Biochemist: The target is a bacterial SCP2 domain-containing protein: MEDRMAYKFLSEDWIKAYAEEWNKNEKLMNDLKNFSASIKYYVEGKENDAVELIIEKGKAVSAGKADPNKRYDFELWASLENWKKLATGEMGPRAAMLTKRLKFKGSMITAMKYMGAFEESLKMMGRVPTVWDV

The starting binder is a nanobody, numbered sequentially along its chain: QVQLVETGGGLVQAGGSLRLSCAASGNVPRNVAMGWYRQAPGKQRELVAAISRSGKTAYADSVQGRFTISRDNAKNAVYLQMNSLTPEDTAVYFCNAITEYVDAGDDLFDYWGQGTQVTVSS

Predicted complex (target, then binder):
Amino acid sequence: MEDRMAYKFLSEDWIKAYAEEWNKNEKLMNDLKNFSASIKYYVEGKENDAVELIIEKGKAVSAGKADPNKRYDFELWASLENWKKLATGEMGPRAAMLTKRLKFKGSMITAMKYMGAFEESLKMMGRVPTVWDV
Amino acid sequence: QVQLVETGGGLVQAGGSLRLSCAASGNVPRNVAMGWYRQAPGKQRELVAAISRSGKTAYADSVQGRFTISRDNAKNAVYLQMNSLTPEDTAVYFCNAITEYVDAGDDLFDYWGQGTQVTVSS
């Protein structure tokens, strides 16, 4: 059993590891082959520590700290507890948005088209070795 | 306060066509996208087609080229023209109106119709 480096949830190192997992997920990338967007993620109350992921035609092409002066196509934020539920699939993203457990800024018609891939991307967070104490 | 009413469902032979209509009544926000979902027995509800206020569309891969979504913003109505139907299109079809763009903490408008059955016989 190999113990891999664990990353603080939604840290710069975490989102870079997440982007690597994204690019190993052939089904996700294919389902998103017509999707390009900038995405900002943070834990509610910690927006200054936000990270970004840049997707071009389904591939993660850049990941790092979010730029406070940049406009993102999508922003996602939630409490740490709700992030854990989304990452395990205990809670789906549409239901979470309706109850404000996942807060969201962006185009809903785009999210509707790609909702299955969006849900898979959130569950894929569980593939990153993560320290949830942020 | 908001009610979505679907019409146009029914029984049709494979290869045939149906047109679904959905009208929203009540105080519908201007910033909603409208669309159609379907649910077959034992399956999860899936998007069929969606359309923005400005007319930008999205389609499920399985219906692309066979189905056409349109809307009438003045009537708060959305339509689904379904051509070249197959038994795999058999499902309850639901109309949905949802906030088109969500900005920082806005309430999400998300309303559903009761559904209309579409049955495609072989």
């Amino acid at each position: 059993m190999e113990d891999r480096m664990a990353y603080k949830f939604l840290s710069e190192d975490w989102i870079k590891a997440y982007a690597e997992e994204w690019n190993k997920n052939e089904k996700l990338m294919n389902d998103l082959k017509n999707f390009s967007a900038s995405i900002k993620y943070y834990v509610e109350g910690k927006e200054n520590d936000a990270v970004e992921l840049i997707i071009e035609k389904g591939k993660a092409v850049s990941a790092g700290k979010a730029d406070p002066n940049k406009r993102y196509d999508f922003e996602l934020w939630a409490s740490l507890e709700n992030w854990k539920k989304l990452a395990t699939g205990e809670m789906g993203p549409r239901a979470a948005m309706l109850t404000k457990r996942l807060k969201f800024k962006g185009s809903m018609i785009t999210a509707m088209k790609y909702m299955g891939a969006f849900e898979e991307s959130l569950k894929m967070m569980g593939r990153v070795p993560t320290v949830w104490d942020v | 306060q908001v009610q979505l009413v679907e019409t146009g469902g029914g029984l049709v032979q494979a290869g045939g066509s149906l047109r679904l209509s959905c009208a929203a009544s009540g105080n519908v926000p201007r910033n909603v996208a409208m669309g159609w979902y379907r649910q077959a027995p034992g399956k999860q509800r899936e998007l069929v087609a969606a359309i923005s206020r400005s007319g930008k569309t999205a389609y499920a891969d399985s219906v692309q080229g066979r189905f056409t979504i349109s809307r009438d913003n003045a009537k708060n109505a959305v339509y689904l023209q379904m051509n070249s139907l197959t038994p795999e299109d058999t499902a309850v079809y639901f109309c949905n109106a949802i906030t088109e763009y969500v900005d920082a903490g806005d309430d999400l408008f998300d309303y559903w119709g009761q559904g209309t059955q579409v049955t495609v016989s072989s």

How does it sit?

Structural biologist: Every structure and binding effect here is computed, not measured. The nanobody's CDR2 and neighbouring framework cover target I109, M112 and K113. Its CDR3 lies across target M97, L98 and M108, runs along a short strand, and forms salt bridges with target R94, K100 and K105.

Biochemist: The first round makes V102→I and L108→A in CDR3. Does predicted binding drop?

Structural biologist: No, it climbs sharply, and this becomes the running best. V102 lay against target F104, whereas isoleucine reaches target M97 and M108, and its backbone hydrogen bond moves from target G106 to F104. Binder L108 covered target M97, L98 and M108, while alanine keeps only L98. Position 102 seems to take over the hydrophobic surface that leucine vacates, though neither change can be credited alone. Binder D61 also gains a salt bridge with target K113.

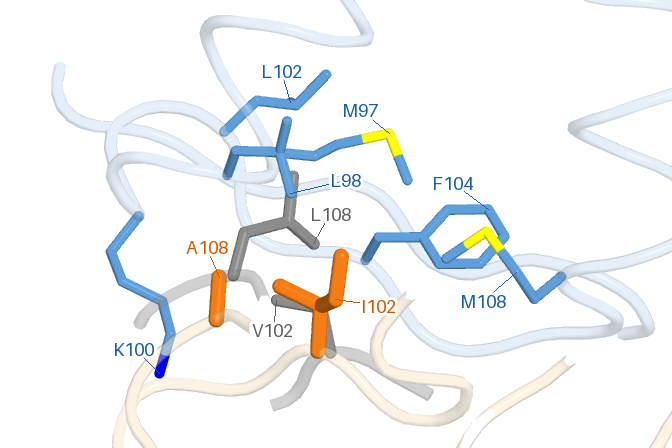
V102→I and L108→A near target M97, L98, F104 and M108, with old side chains gray, new ones orange and target residues blue. Each close-up shows one of several predicted models, with close polar atoms joined by dashes; the discussion ignores those that don't recur across predictions.

Biochemist: If S52→T were made in CDR2, would the nanobody lose grip?

Structural biologist: Yes, its modelled grip would loosen greatly, so serine stays. Both residues touch target I109, and the contacts offer no clear explanation. Perhaps the spot tolerates little beyond serine's size.

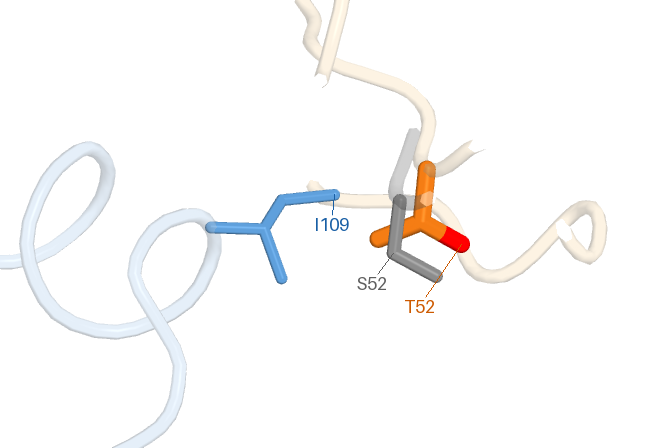
S52→T beside target I109.

Biochemist: Characterise the outcome of A50→V with A58→R, both in CDR2.

Structural biologist: Predicted binding is severely impaired, and the pair is dropped. Valine keeps target I109 but loses M112. Arginine trades alanine's snug contacts with target I109 and K113 for a hydrogen bond to T110, bringing its positive charge near K113's. The pose shifts, and binder Y37 loses target R94 and M112. Bulk, repulsion or both could be responsible.

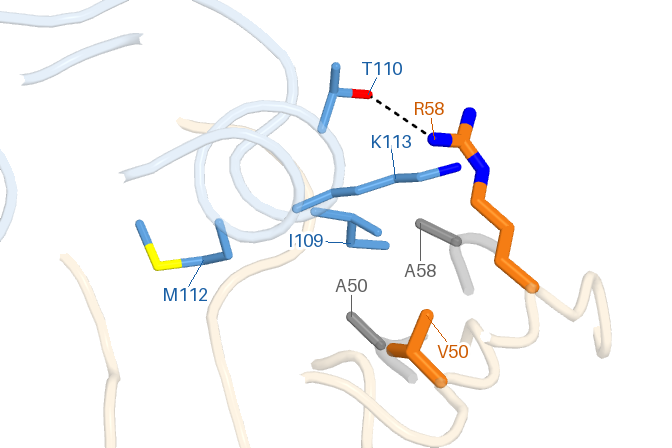
A50→V and A58→R near target I109, T110, M112 and K113.

Biochemist: Does S52→N with CDR3's D110→N retain less affinity than the running best?

Structural biologist: Yes, it is expected to retain far less, and neither is kept. N52 only grazes target I109. N110 still meets target L98 but, being neutral, forfeits the salt bridge to R94, and binder N96 loses its hydrogen bond to that arginine too. The missing charge is a plausible cause, but position 52 has already proved sensitive.

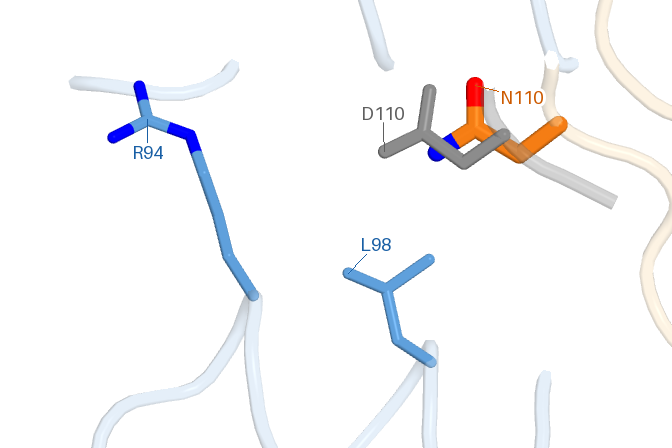
D110→N beside target R94 and L98.

Biochemist: Does Y59→E in CDR2 sacrifice binding strength?

Structural biologist: No, predicted strength is about the same, and the running best stands. Position 59 hydrogen-bonds to target K113 through its backbone, which glutamate supplies just as tyrosine does.

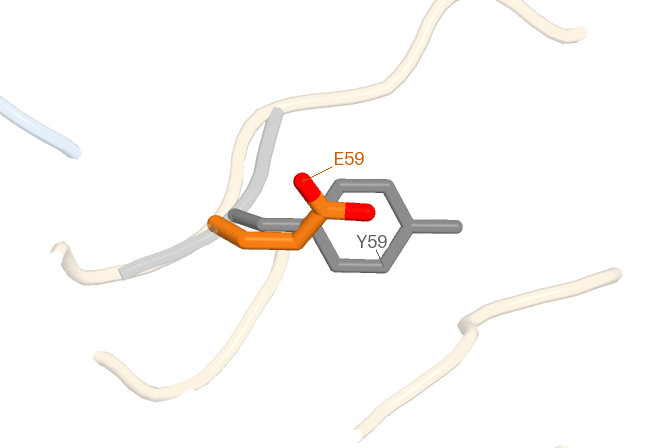
Y59→E, with no target residue close enough to be drawn.

Biochemist: Judge D107→P in CDR3: does binding drop?

Structural biologist: No, it climbs in the predictions, giving a new running best. By now the aspartate merely brushes target K100, and proline has no steady target contact, although binder D103 settles against target K105. Proline restricts the backbone, so it may favor the loop's bound shape, but the contacts don't establish that.

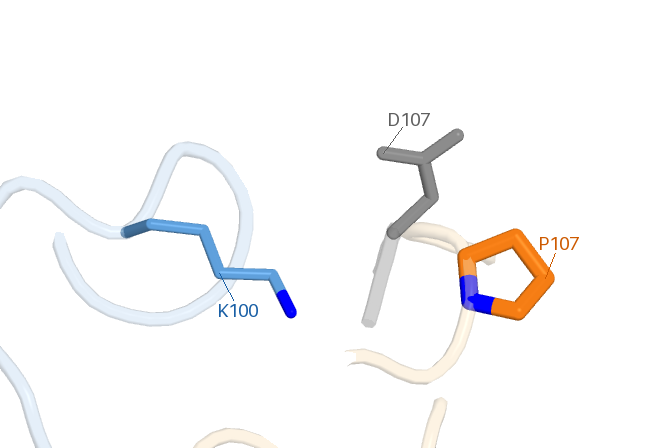
D107→P near target K100.

Biochemist: With N96→F and G105→W in CDR3, would it lose grip?

Structural biologist: Yes, the computed grip would be much looser, so both are discarded. Phenylalanine meets target M112 but cannot make asparagine's hydrogen bond to R94. Glycine was at the fringe of target K100, and tryptophan finds no lasting partner. The pose shifts, and binder Y37 also lets go of R94. Either large ring might disturb the fit.

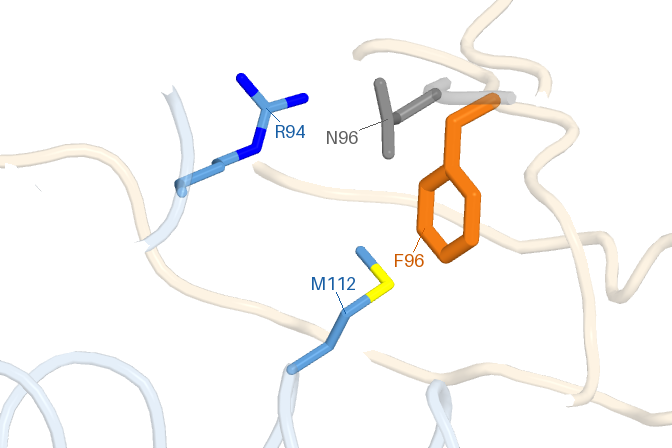
N96→F beside target R94 and M112.

Biochemist: How would you characterise A33→T in CDR1?

Structural biologist: Modelled binding is heavily impaired, so alanine remains. It sat lightly against target M108, I109 and M112. Threonine presses more closely on the last two, while binder D103 loses target K105. A branched, partly polar side chain probably fits this tight hydrophobic spot poorly, despite the added contact.

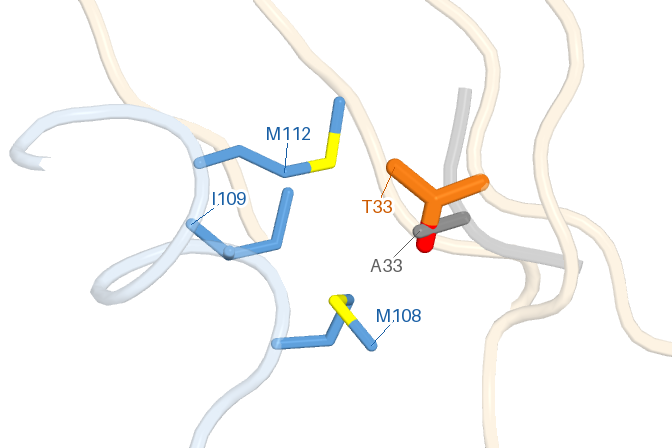
A33→T near target M108, I109 and M112.

Biochemist: Does I102→F retain less affinity than the running best?

Structural biologist: No, it is predicted to hold more, and becomes the running best. Phenylalanine keeps isoleucine's contacts with target M97 and M108 and adds L98, while binder I98 gains target M108. The broad ring likely fills this patch better, and flexible methionines mould well around aromatic groups.

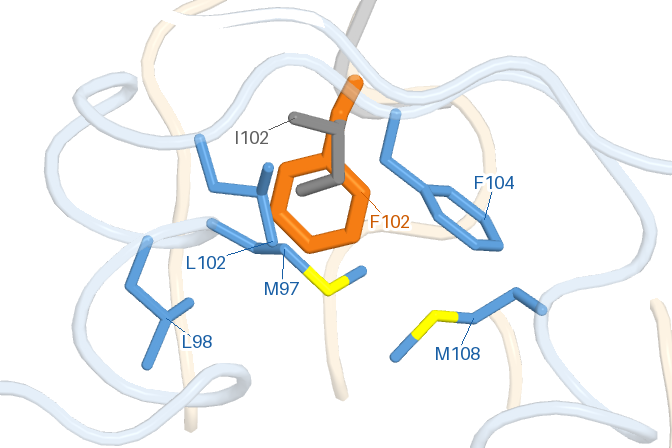
I102→F among target M97, L98, F104 and M108.

Biochemist: Do A58→L and A108→I together sacrifice strength?

Structural biologist: Yes, a great deal of predicted strength, and they are not carried forward. Leucine keeps target I109 but loses K113, while isoleucine adds target K100 to alanine's contact with L98. Binder L47 and A50 part from target M112, and Y37 from R94. Extra bulk may prop that face away, though either change could contribute.

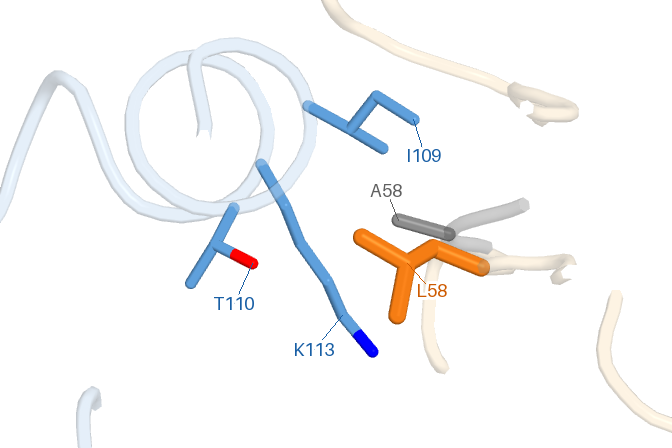
A58→L near target I109, T110 and K113.

Biochemist: Judge A58→P with CDR3's F109→T: does binding drop?

Structural biologist: Yes, the predicted drop is steep, and the running best is unchanged. Proline preserves contact with target I109 and K113, and threonine skims target L98 as phenylalanine did. The losses lie elsewhere: binder A50, N96 and I98 lose target I109, R94 and M112 respectively. Proline might distort its strand, or the phenylalanine might have supported CDR3.

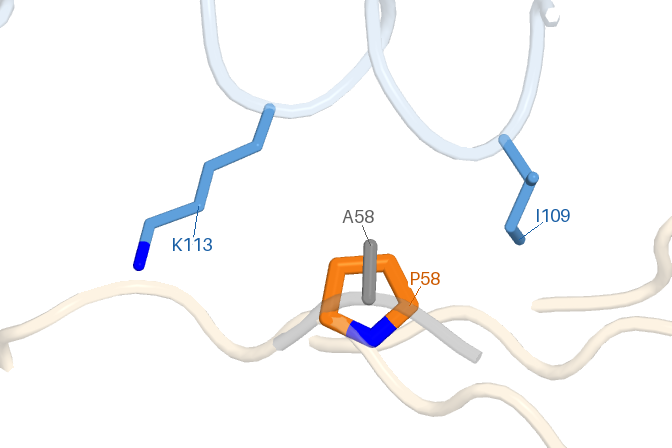
A58→P beside target I109 and K113.

Biochemist: If G35→A in CDR1 and A108→P were made, would it lose grip?

Structural biologist: No, its modelled grip would stay about the same, and neither is adopted. Alanine, like glycine, hardly reaches target M112. Proline keeps target L98 and adds K100, while binder D106 loses its backbone hydrogen bond to that lysine, so gain and loss may cancel.

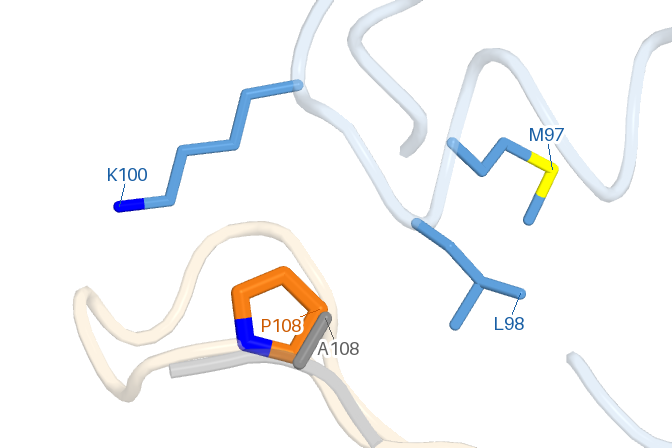
A108→P near target M97, L98 and K100.

Biochemist: Characterise the outcome of Y59→F.

Structural biologist: Predicted binding is essentially unchanged, so tyrosine stays. Removing the hydroxyl leaves the backbone hydrogen bond to target K113 intact.

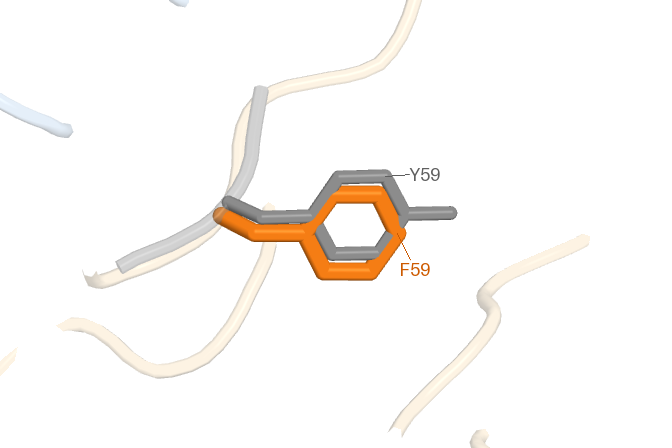
Y59→F, with no target residue within drawing range.

Biochemist: Does Y59→V retain less affinity than the running best?

Structural biologist: No, it is expected to retain about the same, and is not taken up. The backbone bond to target K113 survives again. With acidic, aromatic and branched residues all tolerated, this side chain seems to matter little at the interface.

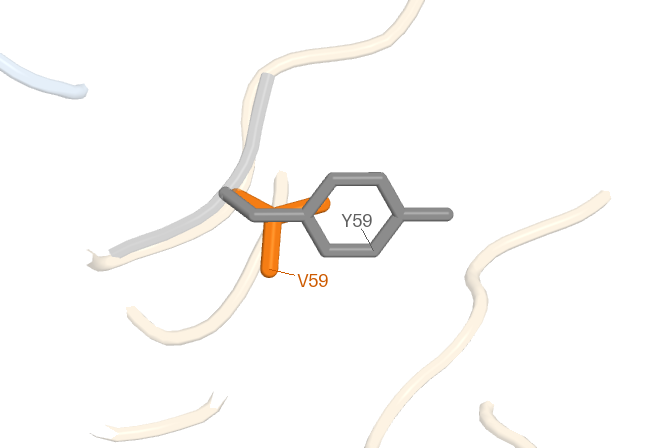
Y59→V, with no target residue near enough to show.

Biochemist: Do I98→A and T99→S in CDR3 sacrifice strength?

Structural biologist: Yes, the predicted loss is large, and both are set aside. Binder I98 nestled among target R94, L98, M108 and M112, while T99 just grazed M108. The variant has no reliable pose, so its contacts can't be read. Trimming the central isoleucine is the likelier cause, but it isn't tested alone.

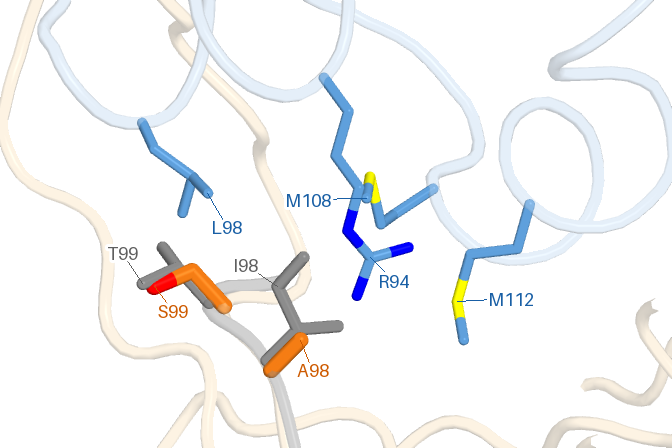
I98→A and T99→S laid onto the earlier design's pose, near target R94, L98, M108 and M112.

Biochemist: Judge G35→E with CDR2's I51→T: does binding drop?

Structural biologist: Yes, computed binding falls sharply, and the pair is left behind. Glutamate pushes against target M112, which glycine scarcely met, while position 51 stays marginal to target I109. Binder Y37 and L47 lose M112, and Y37 loses R94. A long, charged side chain probably suits this hydrophobic spot badly, though threonine may share the blame.

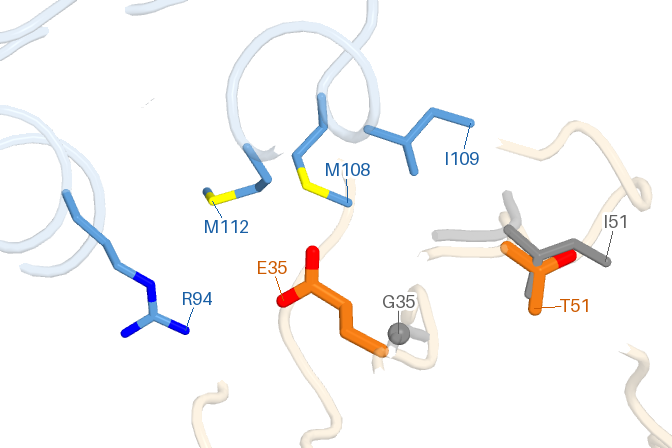
G35→E and I51→T near target R94, M108, I109 and M112.

Biochemist: Which design is best overall, and what does this target want?

Structural biologist: The one from round nine, carrying V102→F, D107→P and L108→A: QVQLVETGGGLVQAGGSLRLSCAASGNVPRNVAMGWYRQAPGKQRELVAAISRSGKTAYADSVQGRFTISRDNAKNAVYLQMNSLTPEDTAVYFCNAITEYFDAGDPAFDYWGQGTQVTVSS

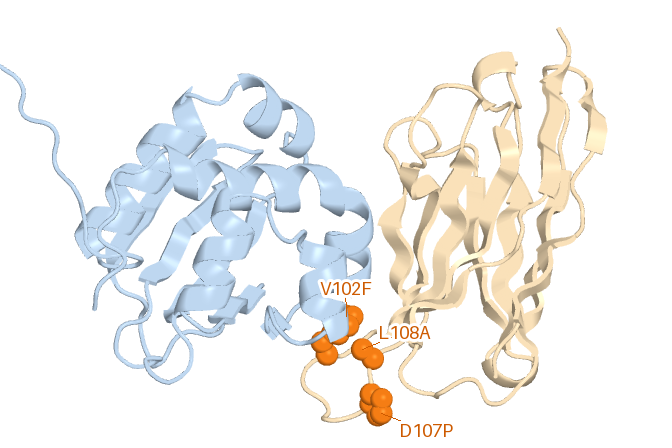
The whole final complex, with the target pale blue, the binder pale orange and side chains that differ from the start as orange spheres.

Its modelled interface is confident, and its predicted binding is far better than the start's.

The predictions favor hydrophobic coverage of target M97, L98, M108 and M112, with isoleucine at binder position 98 and phenylalanine at 102, alongside compact A108 and loop proline P107. They favor polar partners for the target's positive charges: binder Y37, N96 and acidic D110 at R94, and D61 at K113. Around target I109 and M112, they favor binder L47 with small residues at 33, 35, 50, 52 and 58, while position 59 is permissive.

They disfavor even modest enlargement at binder 33 or 52. On the weaker evidence of paired changes, they also argue against replacing A58, adding bulk at 50, putting charge at 35, trimming I98, or stripping target R94 of its polar partners.